# A minibinder against an actinomycete helix-turn-helix protein

An arginine stands out on the helical surface of our target, a helix-turn-helix domain-containing protein from Actinomycetes. It offers a binder both a positive charge and a long aliphatic stem, with a tyrosine one helical turn away.

Target sequence: MTQEPRPAPRRAPTEEEAKALASAIRLRILRLCFKEQLTNKEIATRLGANPATVLYHVRKLVATGFVEAQEARSGPSGAYEVPYLATEKSWRLEQDGHDLDVRQAVIGAFVDEMGQVPASEEVLISRLAVQLTKEGHDRFLERVMGILEEIKAEETDEEADSTRYSIFLAVHPEKGSGPVRG

Starting binder, 94 residues: NNGSNEDNPDDERVANQVLDILEEHAEEDPQKARRMIVRLLRENKGLISANFLRDMISVFRDFLADLPEIDPDYLEEVFQEFKGEVEELIAEVQ

Backbone model:
Amino acid sequence: MTQEPRPAPRRAPTEEEAKALASAIRLRILRLCFKEQLTNKEIATRLGANPATVLYHVRKLVATGFVEAQEARSGPSGAYEVPYLATEKSWRLEQDGHDLDVRQAVIGAFVDEMGQVPASEEVLISRLAVQLTKEGHDRFLERVMGILEEIKAEETDEEADSTRYSIFLAVHPEKGSGPVRG
Amino acid sequence: NNGSNEDNPDDERVANQVLDILEEHAEEDPQKARRMIVRLLRENKGLISANFLRDMISVFRDFLADLPEIDPDYLEEVFQEFKGEVEELIAEVQ
């Protein structure tokens, strides 16, 4: 386990930063660019999206500091092309579920990503409804976050014999499910 | 069509020029931005494809939708003019 970037104390995003993150396609671009330098064309291919549309979103992410243009390289046609890489900014921002536009963007990005997973791949999907006290709910969240931290700590840089996995988890109260006094 | 889809450097160059115009002018004068972009696309007609032009319609719409504090009815008029002009250009390229 390497000592990766030392994040500054987390802070609330500015209005511009929140708006940049309130977009399913921009969140998908950001996730693609975390550990891989990708050109605009490569991003568009990965997303199944029009290159000009992707370019608009990449420029928005660069302007808000979430993504940075890297040194140009020779492309297949001999023309220079610019790869992009995510910066550390997203790690510096508080992430909570209270910004509804960002929440919807996160969900939308997940839906779009799942739509690209071939039917031949095995996917774990589980739905559970459970009645918990506040203390039980808080304890469950603490344990889940601990498991996620353990899995993140096990991340490998080995290219061979490893697979990149995406994990989506949402825990929310069910509307109208409170106790009924009879 | 020019029969290719691959890495067309003219597409990326022109897309960046379109976005530069939008970023510099669209908030202050969307009609000026429209006219400048249509001129740019016409000047590059022989280098870009119908698919690229359809992409430009989408880019223009998305950019205008993100503009703050401009009357949405006015922006819709600007968009419809742009769309019409680009559709004429698409017909010329096909």

Structures and binding effects alike are computed with a model, not measured.

At the start, binder helix 1 surrounds that arginine, R59, with N16, L19, D20 and E23. Binder helix 3 runs from target N50 past A52 to the tyrosine, Y56. Each candidate is made from the best design so far and compared with it.

## The two contact helices

With D55Q/E69D, predicted binding is essentially unchanged from the start. Binder D55 hydrogen-bonds to target N50, whereas glutamine lies against N50 and A52 and bonds to the A52 backbone, plausibly an even trade. Binder residue 69 makes no steady contact in either form.

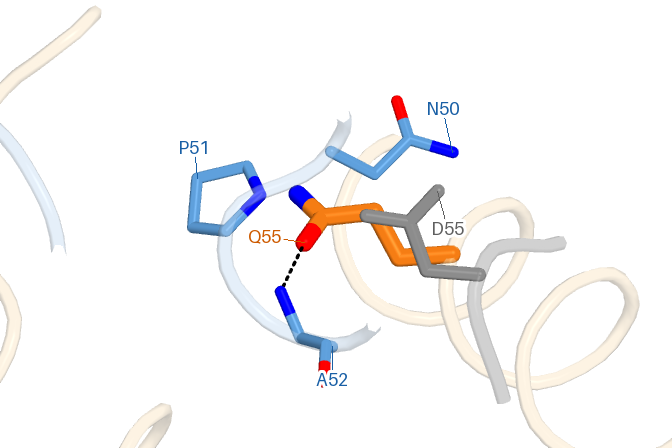
D55Q beside target N50, P51 and A52, with the old side chain gray, the new one orange and target residues blue. These views use one predicted model apiece and draw its polar contacts as dashes; the text follows the consensus of the predictions, so the two can differ.

From what the model says, P9I/L19Y likely diminishes binding. Binder P9 has no steady partner, but L19 nestles against target L55, Y56 and R59. Tyrosine may be too bulky there, although the complex cannot be modelled reliably and either substitution could be responsible.

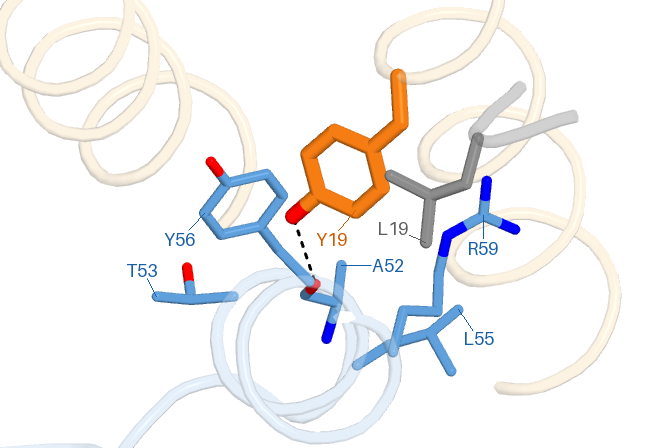
L19Y among target A52, T53, L55, Y56 and R59.

L19R/D55F makes the binder engage the target far worse in the prediction. No dependable pose emerges, but I suspect that replacing leucine with a positive charge beside target R59 is costly. Phenylalanine also cannot supply the side-chain hydrogen bond of binder D55.

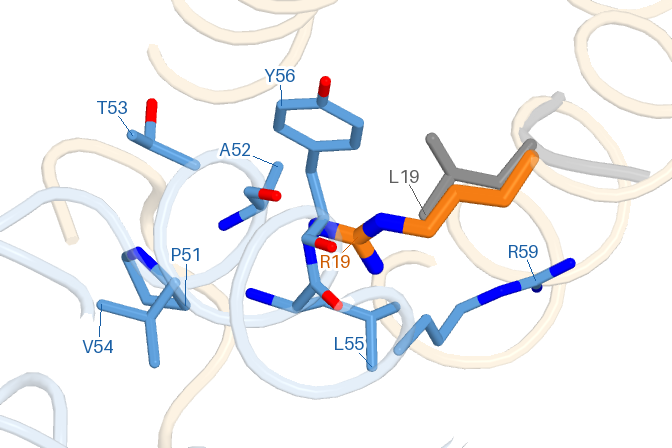
L19R laid onto the earlier design's pose, near target L55, Y56 and R59.

Taken on its own, D55Q appears neutral for modelled binding. The hydrogen bond again moves from target N50 to the A52 backbone. This matches the first candidate, suggesting that E69D does little there. The start remains the best design so far.

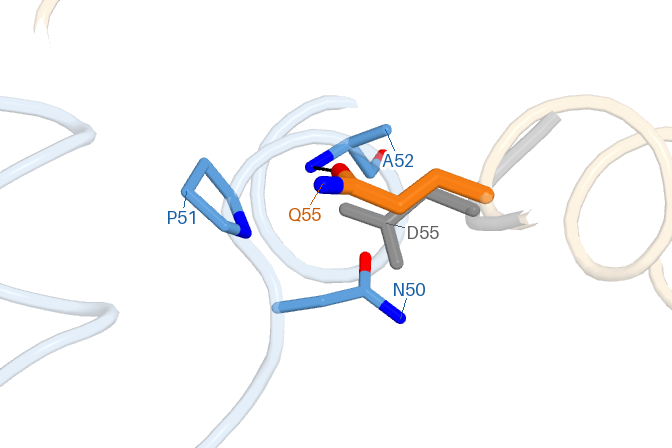
D55Q alone, with target N50, P51 and A52.

## The binder's loops and the central patch

The predicted outcome of D7L/E69D is an improvement, and both substitutions carry forward. Binder D7 only grazes target K41, whereas leucine rests on the nonpolar ring of P51. The pose shifts: binder E6 meets target K41, though near the like-charged E81, binder D62 hydrogen-bonds to target H57, and binder D55 loses its bond to N50. Residue 69 still has no steady partner, so the leucine is the likelier cause, though it is not tested alone.

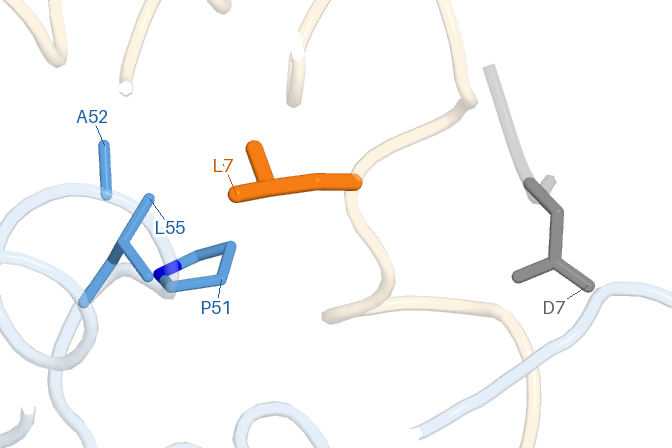
D7L near target P51, A52 and L55, with the old binder laid onto the new pose.

According to the prediction, N16S/E23D binds worse than the best design so far. Binder N16 hydrogen-bonds to target R59, while the shorter serine scarcely reaches R59 or L55. Binder D23 keeps the salt bridge to R59, so the lost hydrogen bonding is the more obvious suspect.

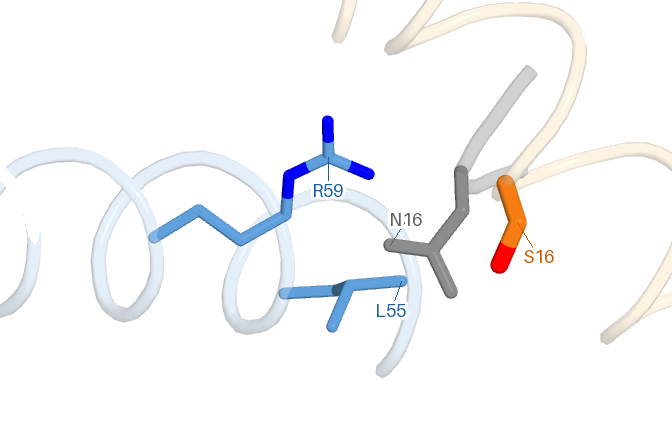
N16S beside target L55 and R59.

With L19V/D66V, predicted binding deteriorates sharply, and the binder cannot be placed with confidence. Valine has less reach than binder L19 toward target L55, Y56 and R59. Nor can it replace the salt bridge to target R26 and hydrogen bond to Y56 that binder D66 now makes. Either loss could matter.

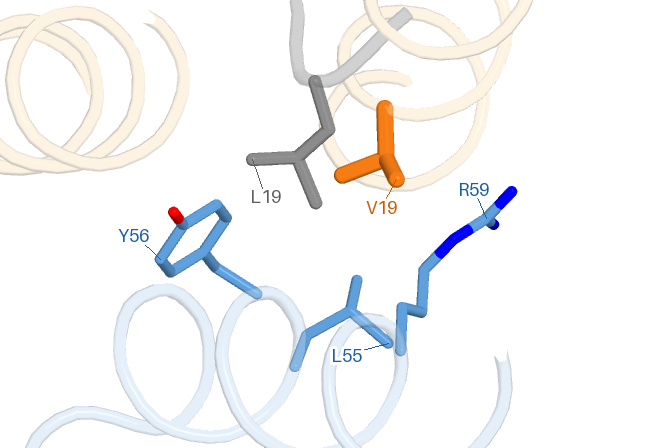
L19V facing target L55, Y56 and R59.

The model suggests that E6Q likely has little effect on binding. Glutamine stays against target K41, hydrogen-bonds to it and removes the like-charge pairing with target E81. That looks helpful, so the contacts do not explain the flat result. Binder E6 stays.

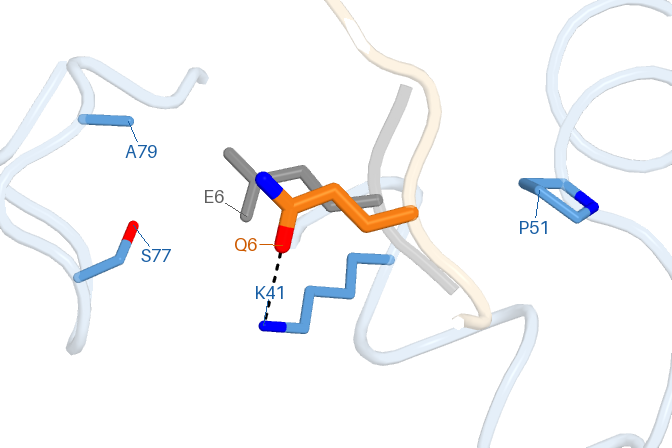
E6Q with target K41, P51, S77 and A79.

P68T makes the design bind better in the model, and it carries forward. Proline has no steady contact, and threonine only brushes target K19. However, neighbouring binder D69 now forms a salt bridge with K19, and binder N5 settles against target A44. The benefit may be indirect, with the loop freer to position its acid once the proline is gone.

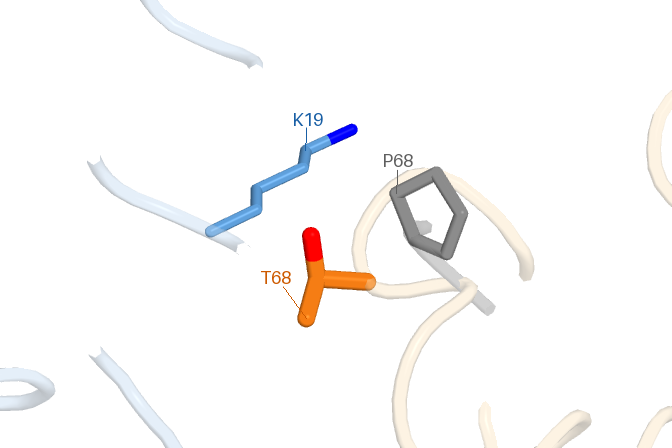
P68T near target K19.

## The surface from target K41 to A52

Taken as a pair, N16E/D55N appears to disfavor predicted binding. Binder E16 has a backbone hydrogen bond with target R59 in place of the asparagine's bond, while binder N55 lies against N50 much as aspartate does. Binder N5 also loses target A44. Another acid near R59 is evidently no guarantee of a gain.

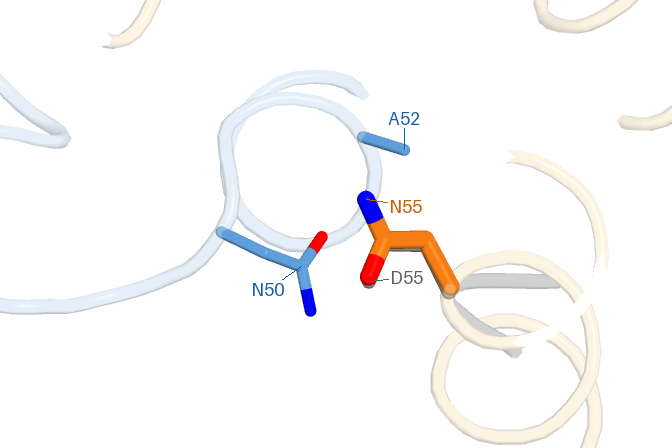
D55N beside target N50 and A52.

The computed outcome of E6S/D55G is a loss of binding. Serine still touches target K41 but gives up the salt bridge that binder E6 makes in the current design. Glycine offers only glancing contact with target N50, A52 and T53, and may loosen helix 3. Binder N5 again leaves A44, so several causes are possible.

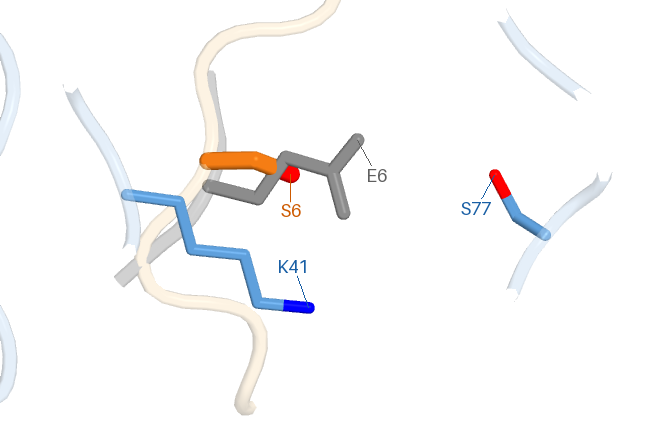
E6S with target K41 and S77.

According to the prediction, N5D/L7I binds far worse than the best design so far. Binder N5 gives up target A44 and a hydrogen bond to T45, and binder residue 7 leaves P51 and A52. Both new side chains end up by target K41, the aspartate only marginally, while binder E6 loses its hold on that lysine. The whole N-terminal loop seems to be unseated.

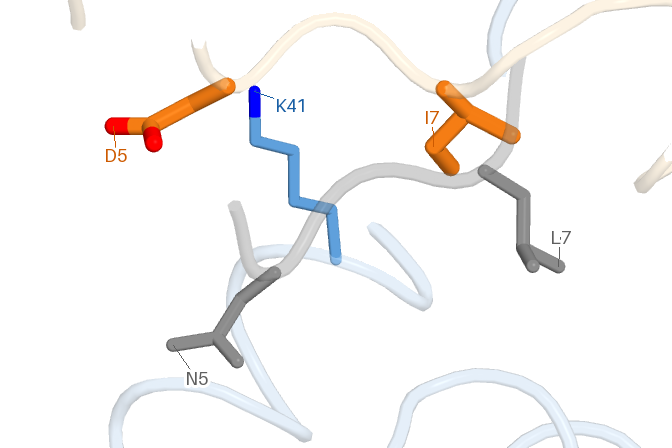
N5D/L7I near target K41, with the old binder laid onto the new pose.

With N5D/D55W, predicted binding stays about level, and neither substitution is kept. Binder D5 again lacks the contacts with target A44 and T45 and just skims P51, while tryptophan covers N50, P51 and A52. Either the broader packing offsets a loss, or N5D costs little and L7I accounts for more of the previous drop.

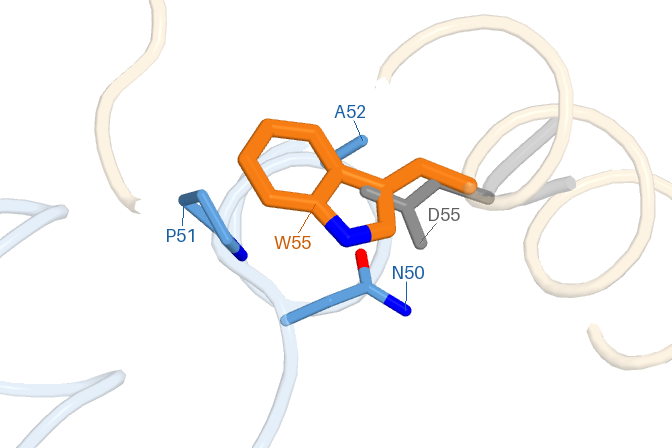
D55W against target N50, P51 and A52.

## Around target Y56 and R59

From what the model says, L19Y/D66F likely diminishes binding greatly. There is no trustworthy pose to inspect, but phenylalanine cannot reproduce the polar bonds from binder D66 to target R26 and Y56. Tyrosine may again crowd the site that binder L19 fills.

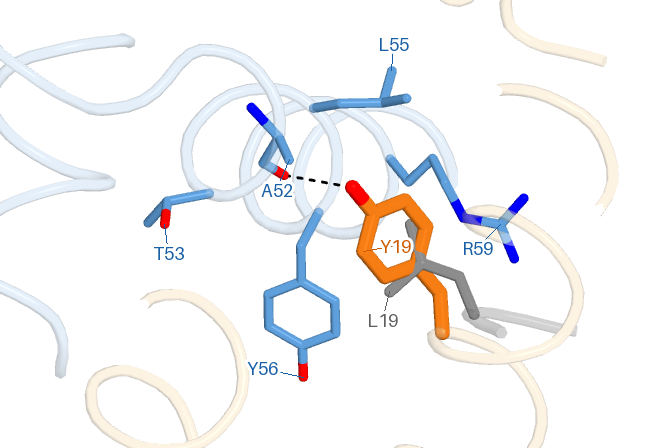
L19Y with target A52, T53, L55, Y56 and R59.

D55Q/F63A makes the design bind better in the prediction, and both substitutions are kept. Binder Q55 extends from target N50 across P51 and A52 and hydrogen-bonds to the A52 backbone. Binder A63 still touches target Y56 without the aromatic ring. Since D55Q is neutral in the starting design, the gain could come from the smaller residue at 63, from glutamine in the shifted pose, or from both.

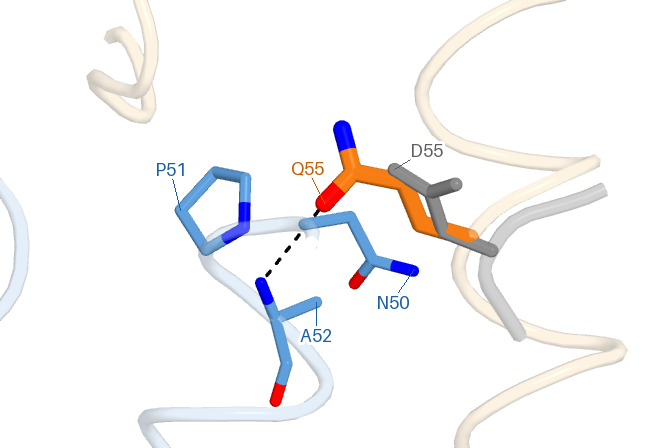
D55Q alongside target N50, P51 and A52.

Taken together, E6V/N16Y appears neutral for computed binding and is not kept. Valine keeps contact with target K41 but loses the salt bridge. Tyrosine exchanges hydrogen bonding to target R59 for packing against L55 and R59, and binder L7 slips off A52. The new packing may compensate for these losses.

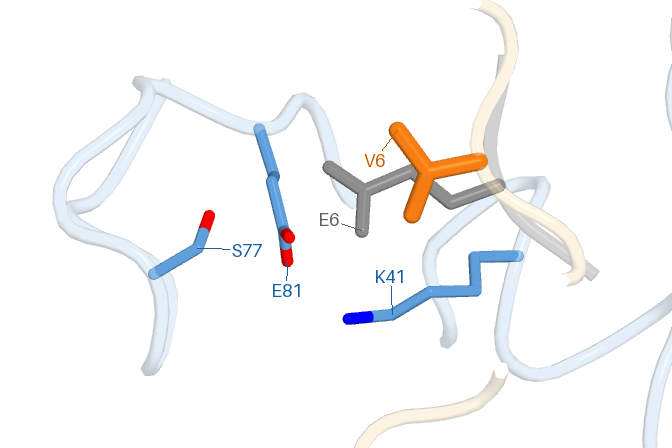
E6V with target K41, S77 and E81.

## What this surface asks of a binder

The best design overall carries D7L/D55Q/F63A/P68T/E69D and is predicted to bind far better than the start, with a confidently modelled interface.

Final sequence: NNGSNELNPDDERVANQVLDILEEHAEEDPQKARRMIVRLLRENKGLISANFLRQMISVFRDALADLTDIDPDYLEEVFQEFKGEVEELIAEVQ

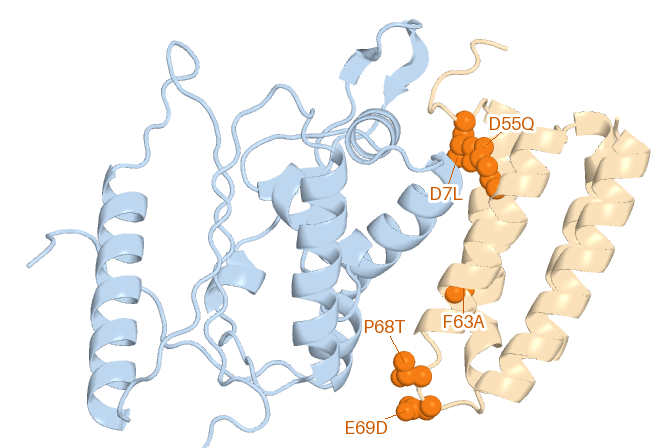
The whole final complex, with the target pale blue, the binder pale orange and side chains that differ from the start as orange spheres.

On binder helix 1, the predictions favor leucine at 19 against target L55, Y56 and R59, with acids at 20 and 23 pairing with R59. Position 16 suits a hydrogen-bonding asparagine, although tyrosine is tolerated alongside E6V.

On helix 3, they favor D66 bridging target R26 and Y56, D62 bonding to H57, and V59 against A52. Glutamine at 55 works well together with a small alanine at 63.

In the binder's loops, they favor leucine at 7 over target P51 and A52, with N5 reaching A44 and T45, and glutamate or glutamine at 6 beside K41. Threonine at 68 accompanies a salt bridge from binder D69 to target K19.

The clearest thing to avoid is replacing binder L19: every candidate that does so fares worse, though each carries a second substitution. With the same caveat, the predictions argue against nonpolar residues at 66, serine or glutamate at 16, glycine at 55 and isoleucine at 7.